Tuning a nanobody against an SIS domain protein

The target was an SIS domain-containing protein from an unclassified member of the Elusimicrobiota, and the sequence used may be just one domain of it. The binding site was mostly helical, with hydrophobic patches set among many lysines and acidic side chains.

Target sequence: MSNVDKNVFIKDYFGNIKSVLDNIPIEKVVSVISLLEESYQDKRQIFIAGNGGSASTASHMANDFMMGVAKKRDRGFKAISLSDSNSIITAVANDNSYEEIFSAQLVELGNKDDILIVFSGSGNSPNIVRVVEMAKKIKIKTIAFLGRNGGDVGKIADLCIVVPAEDYGPIEDIHLIFDHLITSYFLKTTIK

Starting nanobody: QVQLQESGGGLEQAGDSLRLSCAASGLTFSKYDMGWFRQAPGKEREFVAYILASKNMTYYTNSVKGRFTISRDNAKNTVYLQMNSLKPEDTAVYYCARDRPRSGSTPFDDLLYWGQGTQVTVSS

Modelled complex:
């Protein structure tokens, strides 16, 4: 890998993104949008979780769904990122376990037929697996944006979109594209 | 085969207390998350309480928080539900449940193993 040509590297990265996008199953994205349309009409809560870069994406999507959608509609989504409270996360991790940092919040806040959205490149992070398992037990509907082979989360979430890439950079790029794609849909299609 | 046997149900007055027990057969009881669910006549079975294998962390449905306490005794392979301040709406068949192994990286298996159930009836 010495003497890597920067032009080739850049073109290959962009080419990979284009290829991955070409292989995203549009019908699954339509299914996600349809579920979110129902949840918006029914005024359901939307909980969003992720780790690391996906924690940032969870916070970003929560803001886009709540404040962004409200710019063009009479209200935003009731969107809450479970990745946002350092005090809650550190309390649960210290007093119980890091595996439970999202599940503990979901049980306190969530109701039947609410939505859980998770972002996980591997689909195997224990705290993400645990929160999806808890959502199933309390009948919260699950949407998972994943990568690689979808991992354990891919086997249990109600709706999954598995980004067909191995590297987390491209996976997370596409995950943020989904946030903006969905938000743009709700901004450009008014229910009024 | 895993077998779960609930006991301790009965007829109570509103405001009374009752303790349910669930004896589990099988090795490695301590590795499983355990729970209680209930089903009133004509209704879906609903989540009541859950206790994790690790650190005995507990979860409760909102309608029982502060009134019910789940606990486990790994030496006796038993899970308990202490039900205080009973209300008529707590009337149901209560089922003990075992979840999948915590330490497994097995394929998805959300099948809960259920006991036969024990009736709790609360009169006003």

Residues are numbered sequentially along each chain, not by an antibody scheme. Nothing was measured in a lab: every structure and every effect here came from computer prediction. Each variant was built on the running best and compared with it.

1. M57S replaced a methionine in the binder's CDR2 that lay against the target's N96 and E100. The substitution was expected to hurt binding, and the starting design stayed the running best. The variant could not be placed on the target with confidence. Serine is probably too short to cover the surface that methionine's long, flexible side chain reached.

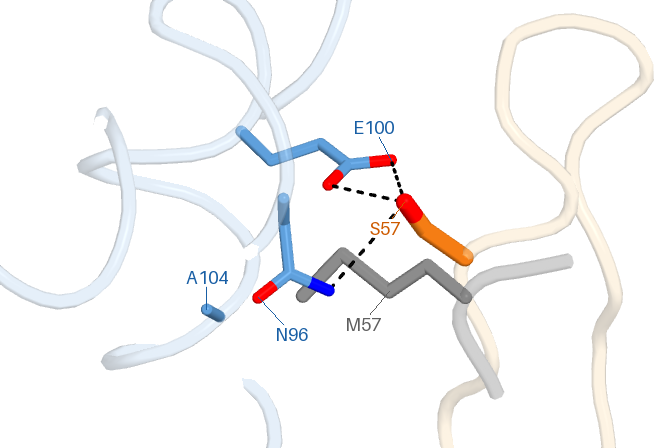
M57S near the target's N96, E100 and A104, with the old side chain in gray, the new one in orange and target residues in blue. These views use one predicted model apiece and draw its polar contacts as dashes; the text follows the consensus of the predictions, so the two can differ.

2. In the binder's CDR3, D99N altered an aspartate that formed a salt bridge with the target's K137. This was expected to hurt and was dropped. No reliable binding position emerged. Asparagine keeps aspartate's length without its charge, so it may have given up the attraction to lysine with nothing to offer in return.

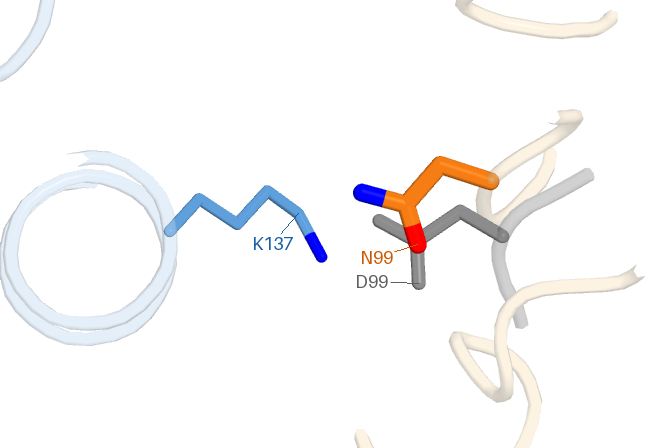
D99N beside the target's K137.

3. D99Q put glutamine in place of the same aspartate, the partner of the target's K137. It was expected to help greatly and became the running best. Q99 hydrogen-bonded to K137. Elsewhere, the binder's F37 met K137 and its L111 met the target's E133 and I156, while its F108 left K136. Glutamine is one carbon longer than asparagine, and that reach may have preserved a link to the lysine while the surrounding residues settled in.

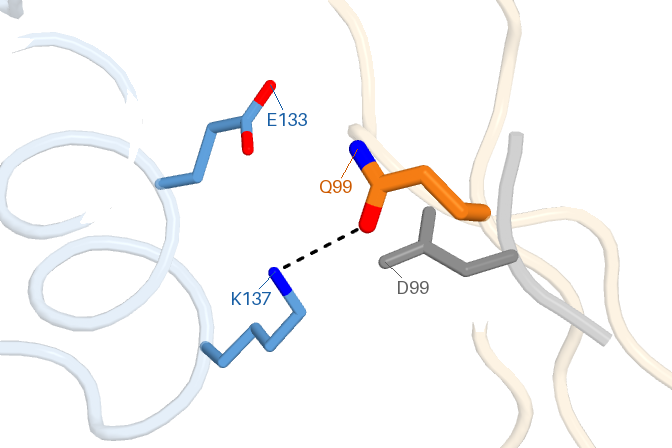
D99Q with the target's E133 and K137.

4. Y50W enlarged a CDR2 aromatic that rested on the target's K137. The prediction was that it would help, so it joined D99Q in the running best. W50 still lay against K137, and the binder's F47 now did too, although its L111 lost touch with the target's E133. Tryptophan's broader ring plausibly gave the lysine's long hydrocarbon stem more surface to lie on.

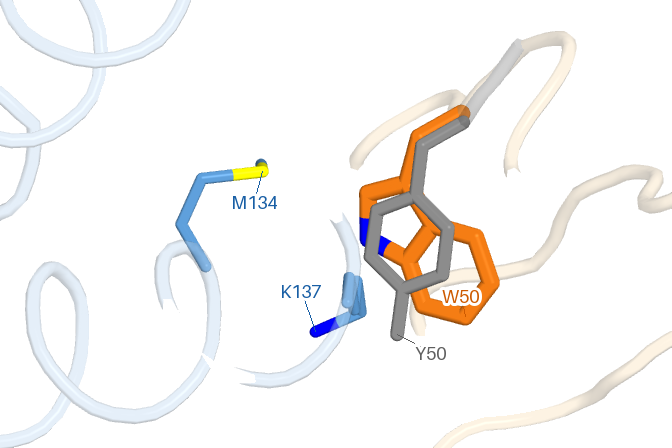
Y50W with the target's M134 and K137.

5. Y59N changed a CDR2 tyrosine that hydrogen-bonded to the target's E100 and nestled against S103, A104, V107 and M134. It was expected to hurt badly and was not kept. The complex no longer had a dependable predicted arrangement. Asparagine can form hydrogen bonds, but it probably could neither fill this patch nor reach as far as the tyrosine hydroxyl.

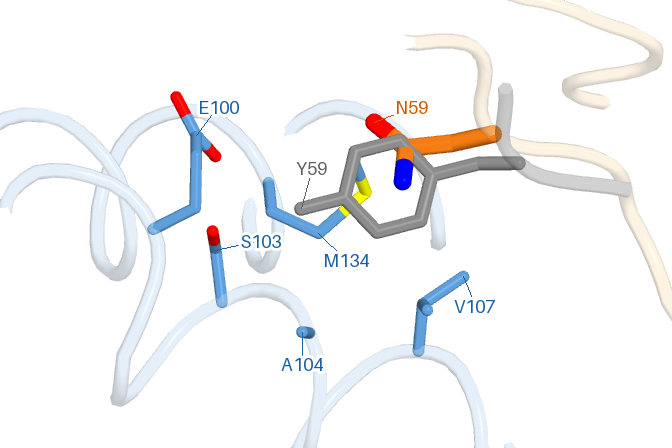
Y59N among the target's E100, S103, A104, V107 and M134.

6. Y59V swapped that tyrosine, with its bond to the target's E100 and its close fit beside V107 and M134, for a small hydrophobic residue. This too was expected to hurt severely, leaving the running best unchanged. Where the variant would sit was uncertain. Hydrophobic character alone seemed insufficient, since valine has neither the ring's bulk nor a polar tip.

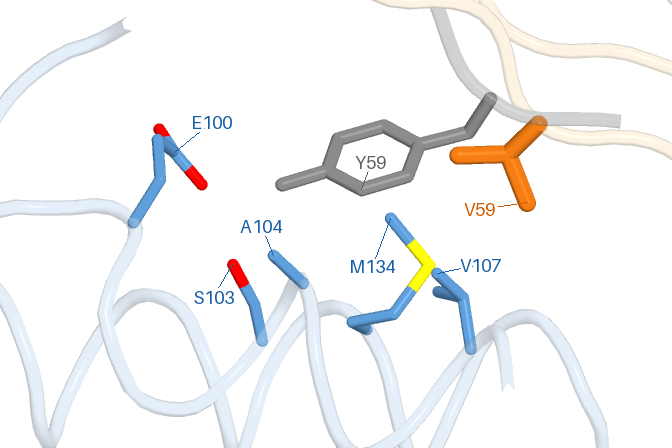
Y59V facing the target's E100, S103, A104, V107 and M134.

7. S105E added a negative charge at a CDR3 position that had no lasting contact with the target. It was expected to make little difference and was not carried forward. The glutamate found no steady partner either, which suggests that this part of the loop lay outside the working interface.

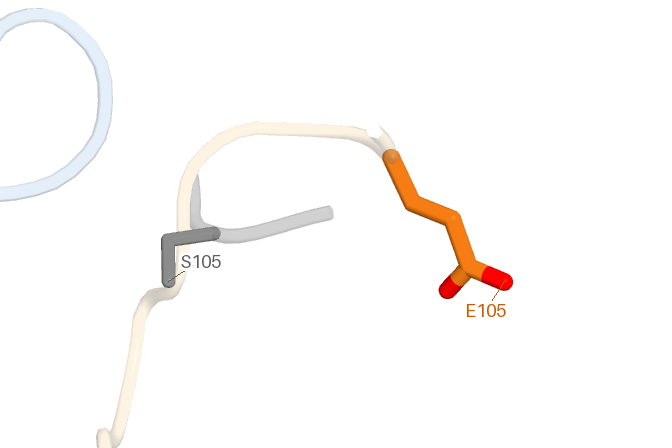
S105E, with the old binder laid onto the new pose and no target residue near enough to draw.

8. With Q99I, the binder's glutamine that hydrogen-bonded to the target's K137 became isoleucine. The change was expected to hurt a great deal, so glutamine stayed. No trustworthy pose was found. Isoleucine's branched, nonpolar side chain cannot accept a hydrogen bond, which likely left the lysine's charged end without a partner there.

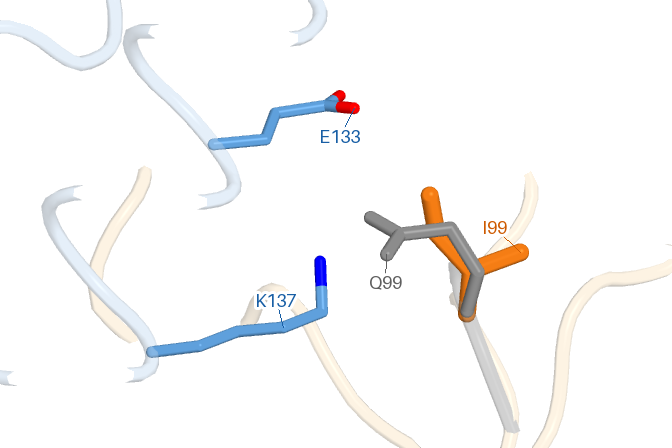
Q99I laid onto the earlier design's pose, with the target's E133 and K137.

9. Y59Q tried a long polar side chain where the binder's tyrosine bonded to the target's E100 and touched S103, A104, V107 and M134. It was expected to hurt substantially and was discarded. Q59 held on to V107 and M134 only. The binder's Q99 also lost its hydrogen bond to the target's K137, while its F108 gained contact with that lysine. Losing the ring and hydroxyl thus appeared to disturb the interface well beyond this position.

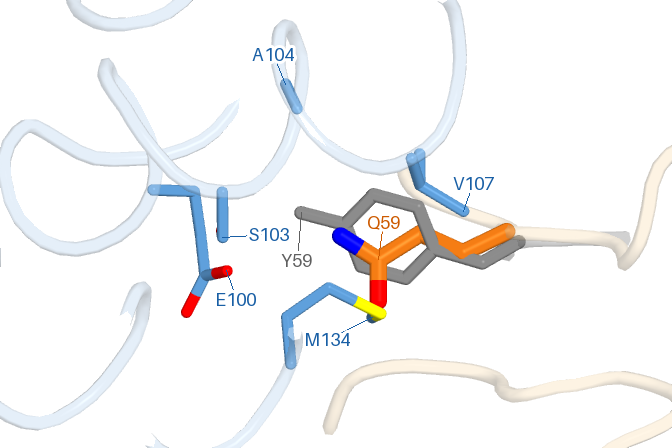
Y59Q with the target's E100, S103, A104, V107 and M134.

10. L111Y replaced a CDR3 leucine that leaned on the target's K136 and I156. It was expected neither to help nor to hurt, and the running best stood. Y111 touched K136 and K137 and hydrogen-bonded to the K137 backbone, but no longer met I156. The new contacts may simply have offset the lost one.

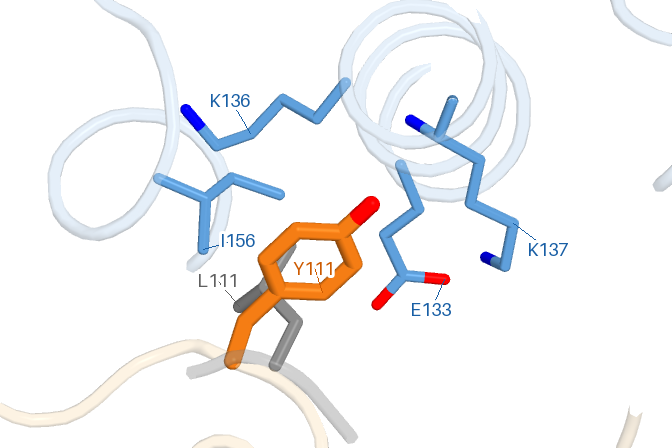
L111Y near the target's E133, K136, K137 and I156.

11. Q99Y set an aromatic ring where the binder's glutamine hydrogen-bonded to the target's K137. Expected to hurt heavily, it was set aside. The prediction did not settle on a convincing complex. Tyrosine has a polar tip, but its rigid bulk probably could not present that tip to a lysine already flanked by the binder's aromatics.

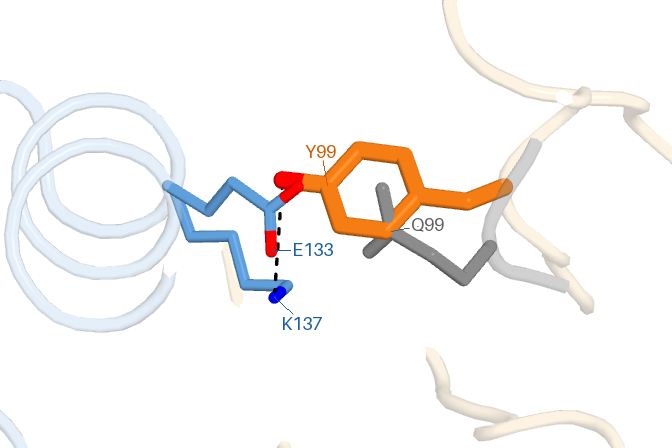
Q99Y beside the target's E133 and K137.

12. R102F changed a CDR3 arginine that touched the target's V129, formed a salt bridge with E133 and sat close to the like-charged R130. The substitution was expected to hurt and was not adopted. F102 lay instead against the target's D152, K155 and I156, and the binder's G104 made a backbone hydrogen bond to K155. The large hydrophobic ring may have drawn the loop into a less favorable position.

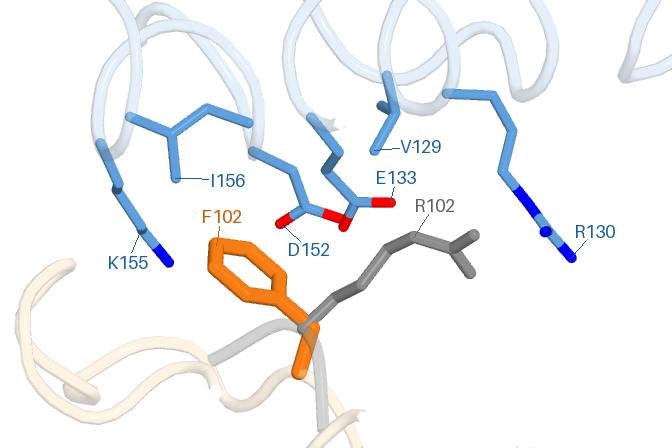
R102F with the target's V129, R130, E133, D152, K155 and I156.

13. R102P put proline at the same position, in place of the arginine that lay by the target's V129 and R130 and paired with E133. This was expected to be roughly neutral, and arginine was retained. P102 touched the target's D152 and I156, and the binder's F108 reached K137. The salt bridge therefore looked dispensable, so its loss alone was unlikely to explain the phenylalanine result.

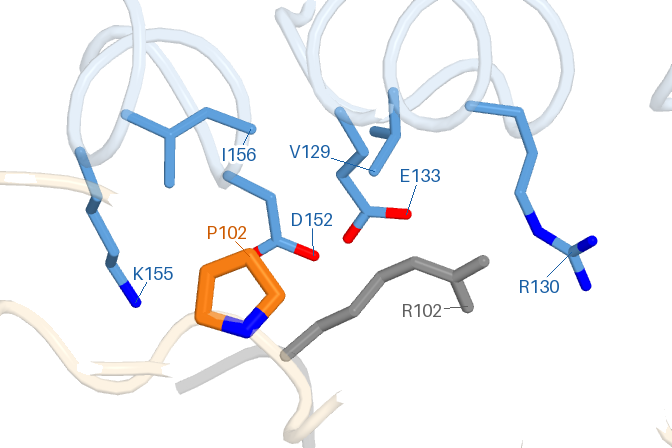
R102P with the target's V129, R130, E133, D152, K155 and I156.

14. Back in CDR2, L52R replaced a leucine that rested on the target's E100. It was expected to hurt, so leucine remained. R52 formed a salt bridge with E100 but also pressed against the target's positively charged R130, and the binder's K55 lost its packing with N96. Repulsion between the two arginines may have outweighed the new ion pair.

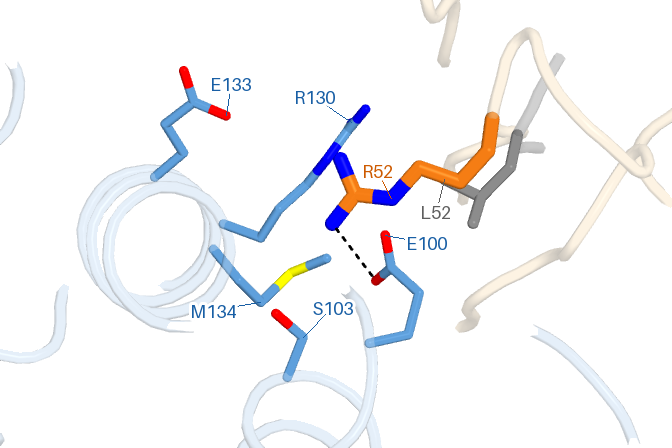
L52R among the target's E100, S103, R130, E133 and M134.

15. L111R placed arginine where the binder's leucine touched the target's K136 and I156. This was expected to help, and the variant became the running best. R111 itself made no stable contact with the target. However, the binder's F108 now met V129 and D152, and its D110 met I156. The benefit seemed indirect, perhaps through a repositioned CDR3, though the contacts did not show why arginine would cause that.

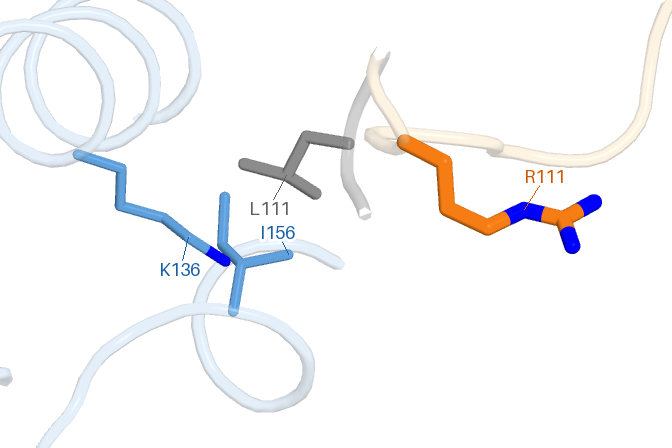
L111R with the target's K136 and I156.

16. D33G removed the side chain of a CDR1 aspartate that formed a salt bridge with the target's R130. The loss was expected to hurt sharply, and the aspartate was kept. The variant had no well-defined position on the target. Glycine probably left R130 without its countercharge and may also have loosened the loop.

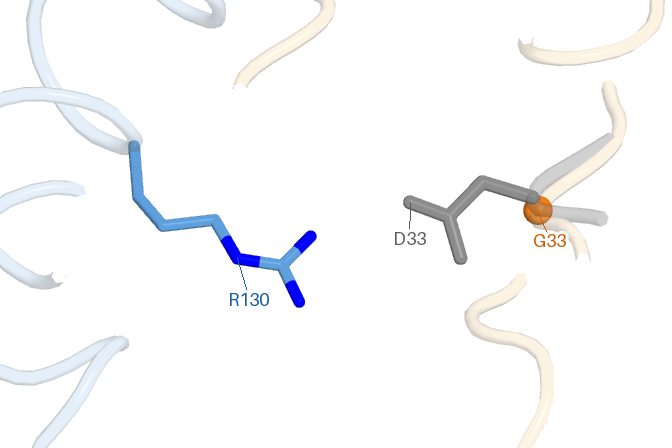
D33G laid onto the earlier design's pose, with the target's R130.

17. R102S shortened the CDR3 arginine, which by now touched the target's V129, formed a salt bridge with D152 and hydrogen-bonded to both the side chain and backbone of N124. Little change was expected, and the substitution was not taken up. S102 made a hydrogen bond to the target's E133 instead. As with proline, a compact residue sufficed, suggesting that arginine's extensive contacts added little overall.

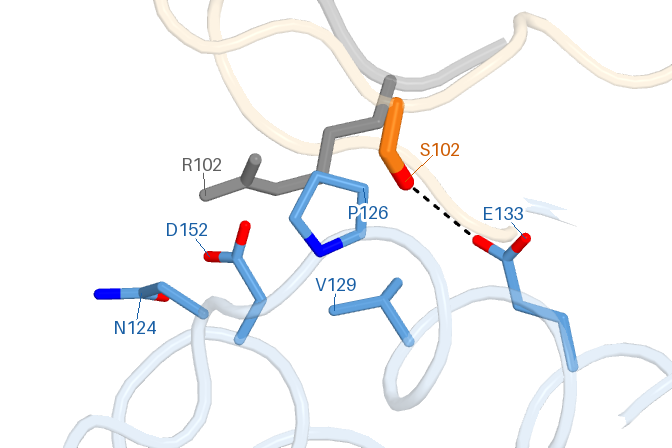
R102S with the target's N124, P126, V129, E133 and D152.

18. W50A cut the CDR2 tryptophan lying against the target's K137 down to a methyl group. It was expected to hurt markedly, and the running best was unchanged. No confident placement was obtained. Together with the earlier gain from tyrosine to tryptophan, this suggested that the lysine needed a broad surface here.

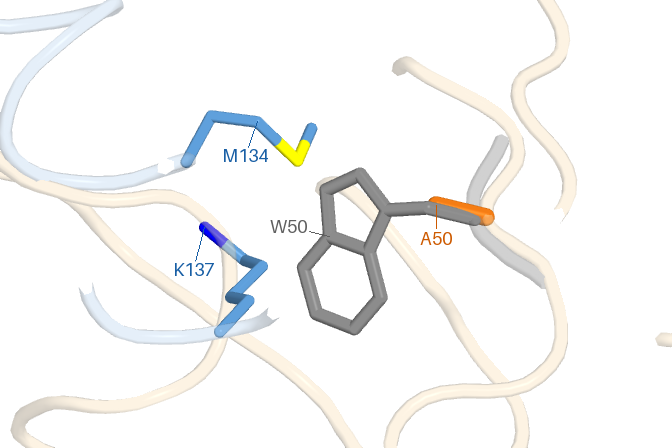
W50A laid onto the earlier design's pose, with the target's M134 and K137.

The best design overall was variant 15, carrying Y50W+D99Q+L111R. It was predicted to bind far better than the starting nanobody, with a confidently modelled interface.

Final nanobody: QVQLQESGGGLEQAGDSLRLSCAASGLTFSKYDMGWFRQAPGKEREFVAWILASKNMTYYTNSVKGRFTISRDNAKNTVYLQMNSLKPEDTAVYYCARQRPRSGSTPFDDRLYWGQGTQVTVSS

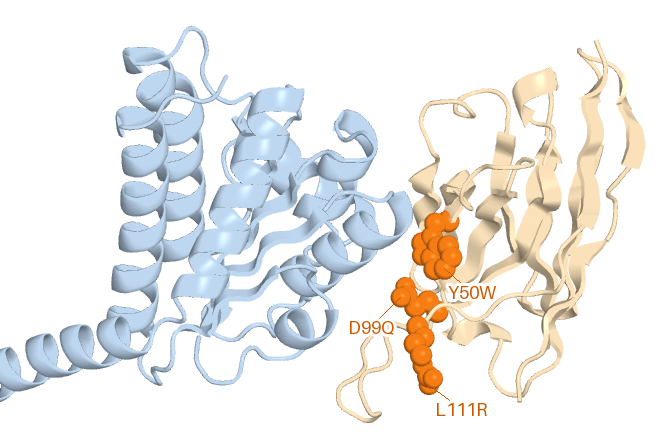
The final complex, with the target in pale blue, the binder in pale orange and the side chains that differ from the start as orange spheres.

For this target, the predictions favored enclosing K137 with the binder's aromatics F37, F47 and W50, plus a long, neutral hydrogen-bonding side chain at 99, where glutamine did best. They also favored tyrosine at binder position 59, spanning the target's E100 and the V107 and M134 patch, and aspartate at 33, opposite R130. Methionine at 57 and leucine at 52 suited the surface around the target's E100. The binder's E44 and K65 formed salt bridges with K139 and E108, but their value went untested.

Further along CDR3 there was more freedom: 105 tolerated glutamate, 102 tolerated proline or serine, and arginine was preferred at 111 despite lacking a steady contact. The predictions argued against shrinking binder positions 33, 50, 57 or 59, against asparagine, isoleucine or tyrosine at 99, against phenylalanine at 102, and against arginine at 52, next to the target's R130.